Minibinder variants against phosphatase NudJ

Target, phosphatase NudJ from Gammaproteobacteria: MRFLPHVTVATIVEDAGRFLMVEEYRDNRIVLNQPAGHLEADESLIEAARREVLEETAWHVEITGLVGLYLFKADNGTTYQRTCFHARALSIQDGRKLDDGILRALWMTPQEIEQRHADLRSPLVLGCIQDYLNKPLYSLDLIR

Starting binder: SDREDLFAQVELLIELLRSGDPSPEQAEVVFQLIIRDYRNAPDFSPDELQELFERFQKALDEAEARLQ

The two are predicted to dock like this:
Amino acid sequence: MRFLPHVTVATIVEDAGRFLMVEEYRDNRIVLNQPAGHLEADESLIEAARREVLEETAWHVEITGLVGLYLFKADNGTTYQRTCFHARALSIQDGRKLDDGILRALWMTPQEIEQRHADLRSPLVLGCIQDYLNKPLYSLDLIR
Amino acid sequence: SDREDLFAQVELLIELLRSGDPSPEQAEVVFQLIIRDYRNAPDFSPDELQELFERFQKALDEAEARLQ
Repeated sequence: MRFLPHVTVATIVEDAGRFLMVEEYRDNRIVLNQPAGHLEADESLIEAARREVLEETAWHVEITGLVGLYLFKADNGTTYQRTCFHARALSIQDGRKLDDGILRALWMTPQEIEQRHADLRSPLVLGCIQDYLNKPLYSLDLIR
Repeated sequence: SDREDLFAQVELLIELLRSGDPSPEQAEVVFQLIIRDYRNAPDFSPDELQELFERFQKALDEAEARLQ
């Protein structure tokens, strides 16, 4: 049996020092994360990122760069490969029903996110934000 | 325990619902997901399940009244 990690995308969306976050029920806990989810069949990583932001937050976004590539092993033994993008918010689709399990989308400062450290989905939630703030974005030309 | 952890998740959901941020509709969907997991917990308690339903229904009614 070949080892098959879960391929996921996540997107940092920032506006005026606030980050778009999702509060959701995942793995028996209410957690805080970036908009994120699995790559689906027949879509690119960029398409997956844009789709997940729309489905989980109702925001249309423009993907603008790559923050980083990460591996994370969850407590249940599942390995996730996370590709984290940055995006610019364009517009909100008013009245859009969010995915099941999503309680709300909200804009948070880094301080507000840190205050809720115990609620974060994984160490990568804050780690991706710290990388975004402290390192340059990589070009989307790396994504084929 | 799994039972205690899932009970705590319902308590958190109720607190968020009281804050007015999640819609009552989305809170109800999440409640049903938590209850599904609670029924599968190895230390399942029918009396505690009844308590969870009652507490959530009260919070849901209060939240819906605020939207009137």

All structures and binding effects described here are computed predictions, not measurements.

1. The binder bearing Gln26Asn is predicted to outperform the starting sequence. In binder helix 2, Gln26 hydrogen-bonds to the backbone of target Ile102. Asn26 bonds to the backbone of target Leu103 instead and rests against that residue, so the shorter amide may fit this stretch more closely. This variant becomes the parent sequence.

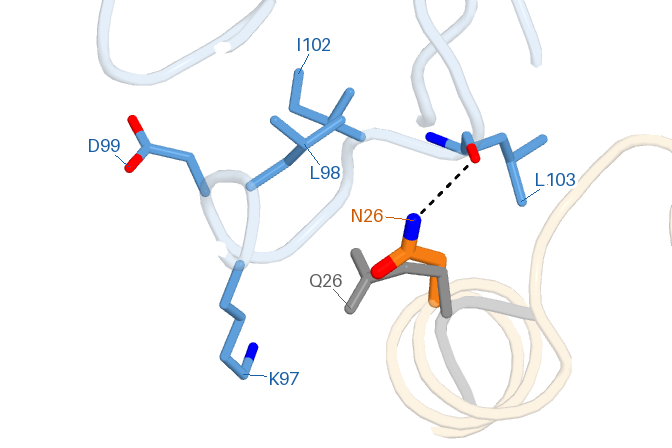
Gln26Asn, with the old side chain in gray, the new one in orange, and target Leu98, Asp99, Ile102 and Leu103 among the residues in blue. Here and below, any dashes link polar atoms that lie close in one sampled model; the text goes by what most predictions agree on, which may be fewer bonds.

2. Leu12Tyr pushes predicted binding upward. In helix 1, Leu12 touches only target Ile30. Tyrosine keeps that contact, lies against target Glu23 and hydrogen-bonds to Glu23, Arg104 and Arg116. Its ring probably preserves the nonpolar contact while its hydroxyl reaches charged groups that leucine cannot bond with. The mutation is carried forward.

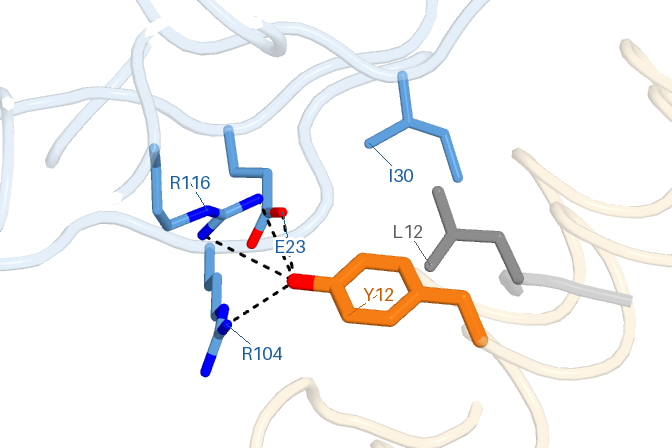
Leu12Tyr with target Glu23, Ile30, Arg104 and Arg116.

3. On this prediction, Gln9Leu/Leu33Met would leave binding about the same. In helix 1, Leu9 gives up glutamine's hydrogen bonds to the backbone of target Asn28 and Ile30, but still touches Ile30 and adds Tyr25. In helix 2, Met33 keeps target Tyr25 and adds Gly101. The extra packing may offset the lost bonds. The parent sequence is unchanged.

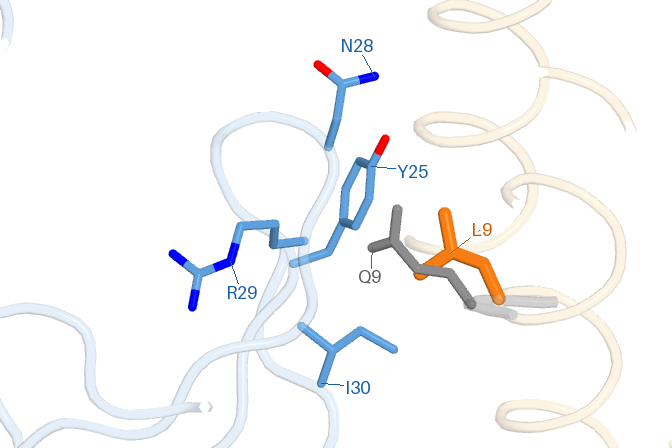
Gln9Leu with target Tyr25, Asn28, Arg29 and Ile30.

4. The binder bearing Leu13Phe is predicted to fall far below the parent sequence. From helix 1, Leu13 touches target Ile30 and Leu103, whereas Phe13 keeps only Leu103. Binder Asn26 also shifts from target Leu103 to the backbone of Leu98 and Ile102. The rigid ring may be too bulky for this space, and leucine stays.

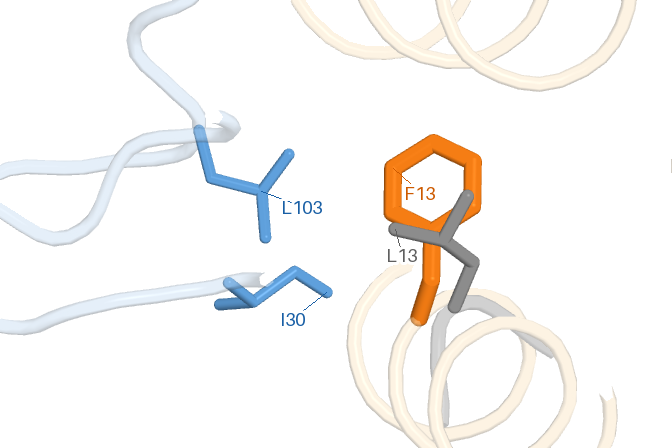
Leu13Phe with target Ile30 and Leu103.

5. Basically, Leu13Ile/Leu33Phe leaves predicted binding where it is. Ile13 meets target Ile30 and Leu103 as leucine does, suggesting that a similarly sized aliphatic group is enough. Phe33 extends the contact with target Tyr25 to Asp100 and Gly101, but the pair brings no net gain and is not kept.

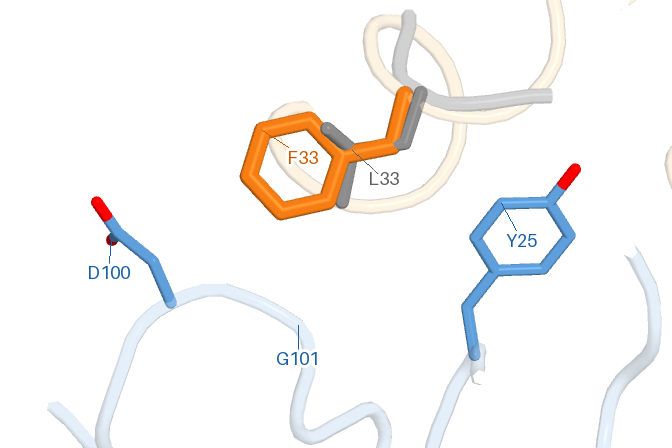
Leu33Phe with target Tyr25, Asp100 and Gly101.

6. On this prediction, Pro22Ile/Leu33Met would make binding stronger. Ile22, in the loop before helix 2, touches target Leu103 as proline does, while Met33 reaches target Gly101 as well as Tyr25. Binder Tyr12 gains contact with target Leu103, and binder Asn26 moves its backbone bond from target Leu103 to Leu98. Replacing proline may let the loop settle differently, but neither mutation is tested alone. Both enter the parent sequence.

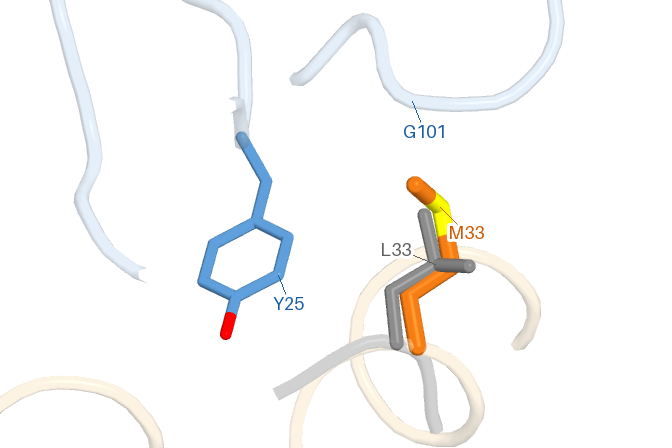
Leu33Met with target Tyr25 and Gly101.

7. The binder bearing Met33Gln is predicted to perform like the parent sequence. Glutamine, similar in length but polar, stays against target Tyr25 and loses Gly101, which suggests that the glycine contact contributes little. Met33 remains.

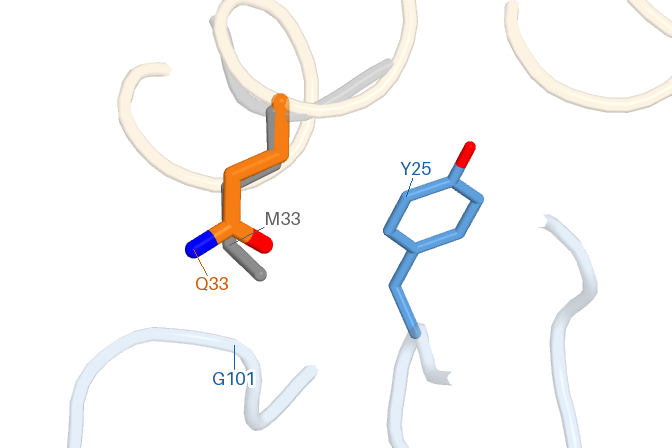
Met33Gln with target Tyr25 and Gly101.

8. Asp21Lys pushes predicted binding sharply downward. Asp21, in the loop before helix 2, forms a salt bridge with target Arg104. The lysine variant cannot be placed reliably on the target, so its contacts are unknown, though repulsion between lysine and arginine is a plausible cause. Asp21 is retained.

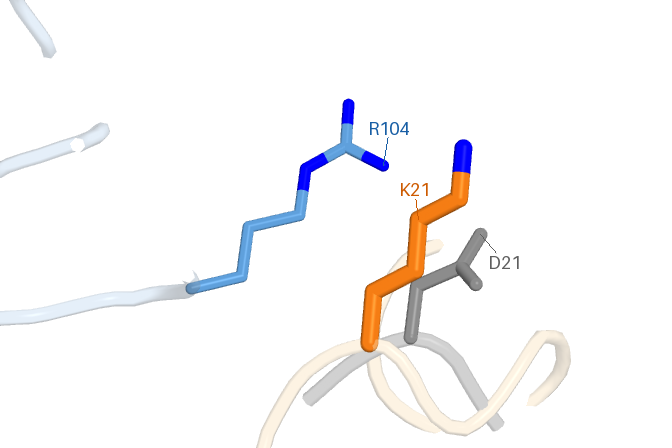
Asp21Lys, laid onto the parent's pose, with target Arg104.

9. On this prediction, Phe44Val/Glu48Asp would strengthen binding. Neither loop position 44 nor position 48 in helix 3 touches the target consistently, before or after. Elsewhere, binder Gln9 regains a hydrogen bond to the backbone of target Asn28, and binder Tyr38 comes to rest against the same residue. Any effect seems indirect, and the contacts do not show how it arises. Both mutations are carried forward.

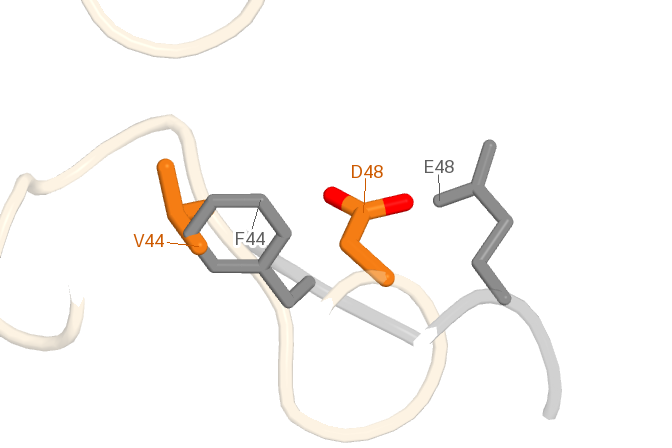
Phe44Val/Glu48Asp, with no target residue close enough to draw.

10. The binder bearing Glu25Tyr is predicted to roughly match the parent sequence. At this helix 2 position, both side chains lie against target Lys97, and tyrosine adds a hydrogen bond to target Asp100. Losing a negative charge near the lysine may cancel that gain. The binder keeps Glu25.

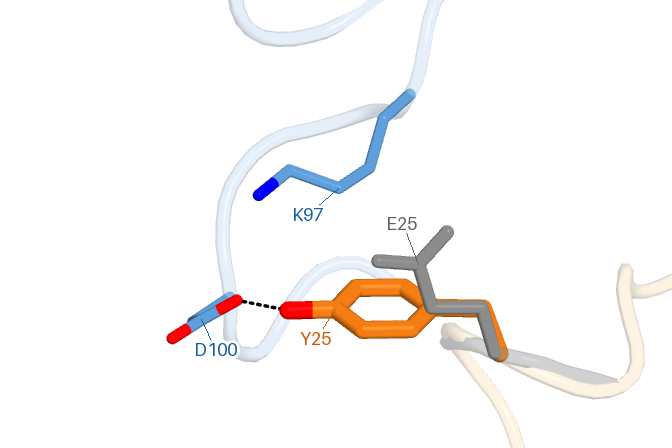
Glu25Tyr with target Lys97 and Asp100.

11. Leu16Glu drives predicted binding far downward. In helix 1, Leu16 sits against target Leu103 and Arg104, while the glutamate variant has no dependable bound arrangement from which to read contacts. Burying a carboxylate beside the target's leucine probably costs more than the nearby arginine repays. The mutation is dropped.

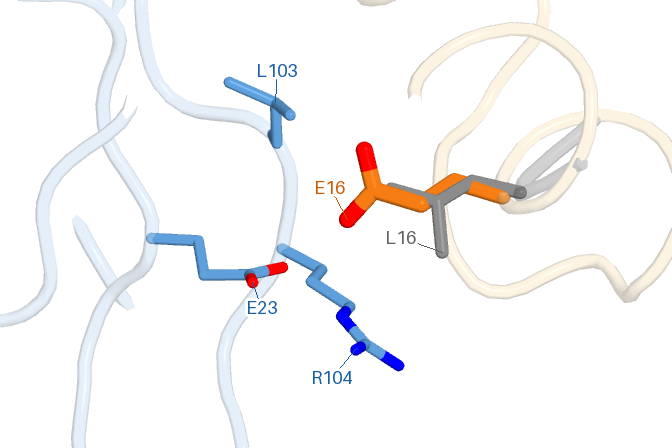
Leu16Glu, laid onto the parent's pose, with target Glu23, Leu103 and Arg104.

12. On this prediction, Tyr12Asn/Asn26Lys would make binding much weaker. Asn12 touches only target Ile30, apparently too short for tyrosine's hydrogen bonds to Glu23 and Arg104. Lys26 still bonds to the target backbone, exchanging Leu98 for Asp100, and binder Leu13 loses target Leu103. The missing tyrosine is a likely cause given variant 2, but the two effects are not separated here. Neither mutation is kept.

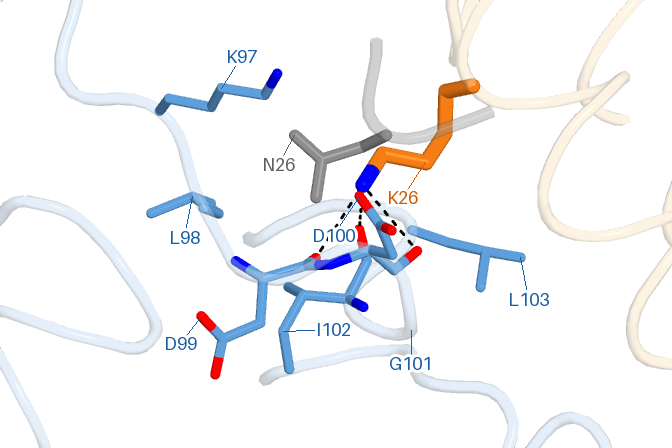
Asn26Lys with the target segment from Lys97 to Leu103.

13. The binder bearing Val30Ser/Tyr38Ser is predicted to underperform the parent sequence. In helix 2, Val30 nestles against target Tyr25, Gly101 and Leu103, whereas serine only grazes Gly101 to Leu103. Ser38 loses tyrosine's packing and backbone hydrogen bond with target Asn28. Either small polar replacement could leave the interface underfilled, and the pair is discarded.

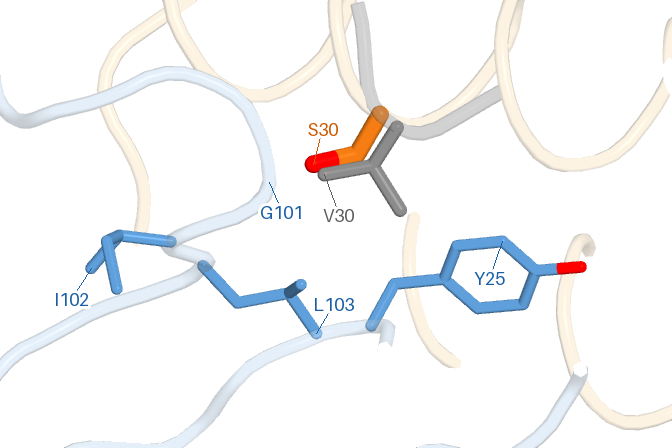
Val30Ser with target Tyr25, Gly101, Ile102 and Leu103.

14. Basically, Asp21Tyr/Met33Tyr moves predicted binding neither up nor down. Tyr21 loses the salt bridge and only brushes target Leu103 and Arg104. Tyr33 keeps target Tyr25 and Gly101 and adds Asp100. Either the salt bridge is dispensable or the larger ring at 33 compensates. The parent sequence stands.

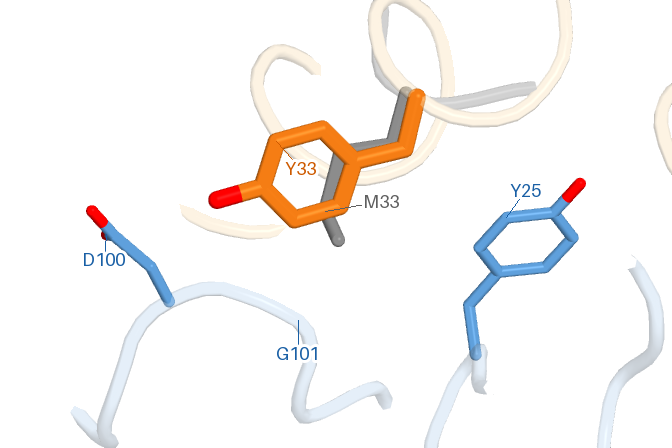
Met33Tyr with target Tyr25, Asp100 and Gly101.

15. On this prediction, Ile34Val would make little difference to binding. Both branched side chains reach target Tyr25 from helix 2, so isoleucine's extra carbon appears unnecessary. Ile34 stays.

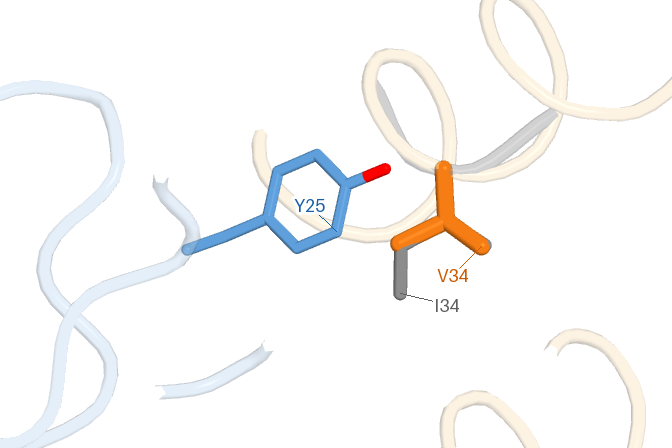
Ile34Val with target Tyr25.

16. The binder bearing Gln9Trp/Leu16Tyr is predicted to do far worse than the parent sequence. Trp9 adds contact with target Arg29 but loses the backbone bond to Ile30. Tyr16 gains hydrogen bonds to target Glu23 and Arg104, while binder Tyr12 trades its Arg104 bond for one to target Arg116, and binder Leu13 loses target Leu103. The larger rings may crowd helix 1, although neither can be blamed alone. Both are dropped.

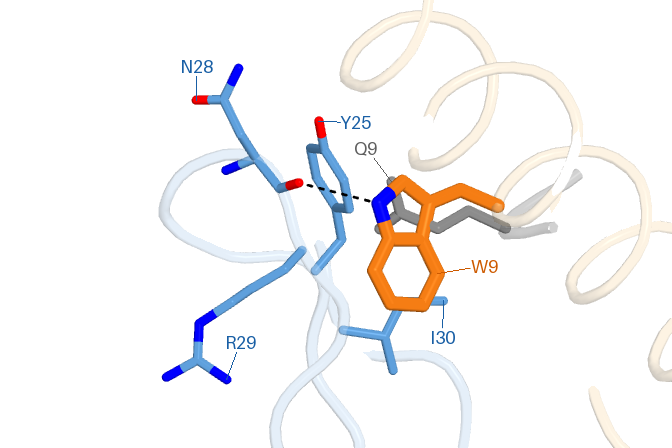
Gln9Trp with target Tyr25, Asn28, Arg29 and Ile30.

17. Val29Ala leaves predicted binding essentially level. Alanine still touches target Asp100 from helix 2, and binder Met33 now reaches that residue too, perhaps making up for the smaller side chain. Val29 is retained.

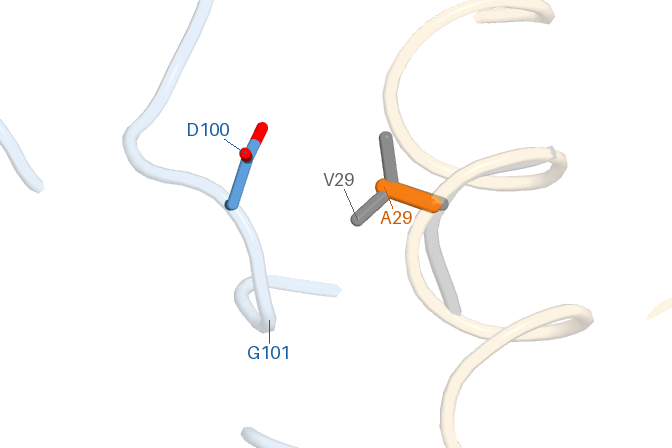
Val29Ala with target Asp100 and Gly101.

The best design is variant 9, which carries Leu12Tyr/Pro22Ile/Gln26Asn/Leu33Met/Phe44Val/Glu48Asp. Its interface is modelled with confidence, and it is predicted to bind far better than the starting sequence.

Final binder: SDREDLFAQVEYLIELLRSGDISPENAEVVFQMIIRDYRNAPDVSPDDLQELFERFQKALDEAEARLQ

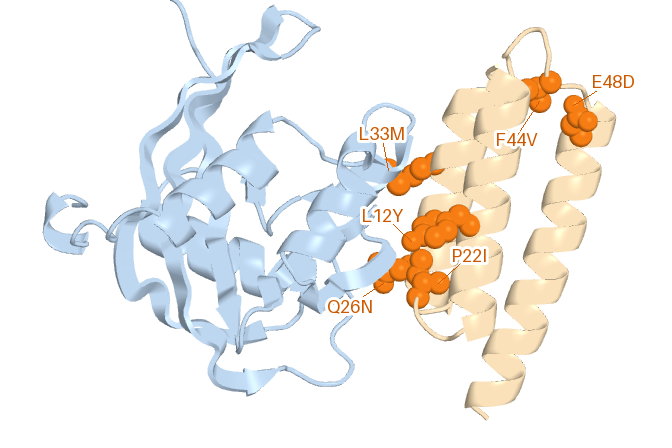
The final complex, with the target in pale blue, the binder in pale orange and side chains that differ from the start as orange spheres.

Against NudJ, the predictions favor nonpolar packing over target Tyr25, Ile30 and Leu103, bordered by hydrogen bonds. On binder helix 1, they favor tyrosine at 12 to reach target Glu23 and Arg104, leucine or isoleucine at 13, and leucine at 16. On helix 2, they favor the short amide of Asn26 against the backbone of the target's Leu98 to Ile102 loop. Binder Val30 and Tyr38, tested only together, do better than serines. Binder Gln9 and the unvaried Asp37 supply further hydrogen bonds along target Tyr25 to Ile30. Binder Ile22 with Met33, and Val44 with Asp48, are favored as pairs.

Binder position 33 accepts varied medium or large side chains, and positions 25, 29 and 34 tolerate the replacements tried. Position 21 suits aspartate opposite target Arg104, although tyrosine is tolerated there alongside Met33Tyr. The predictions argue against a positive charge at binder position 21, a negative charge at 16, an aromatic ring at 13, large rings at 9 and 16 together, and the combination of asparagine at 12 with lysine at 26.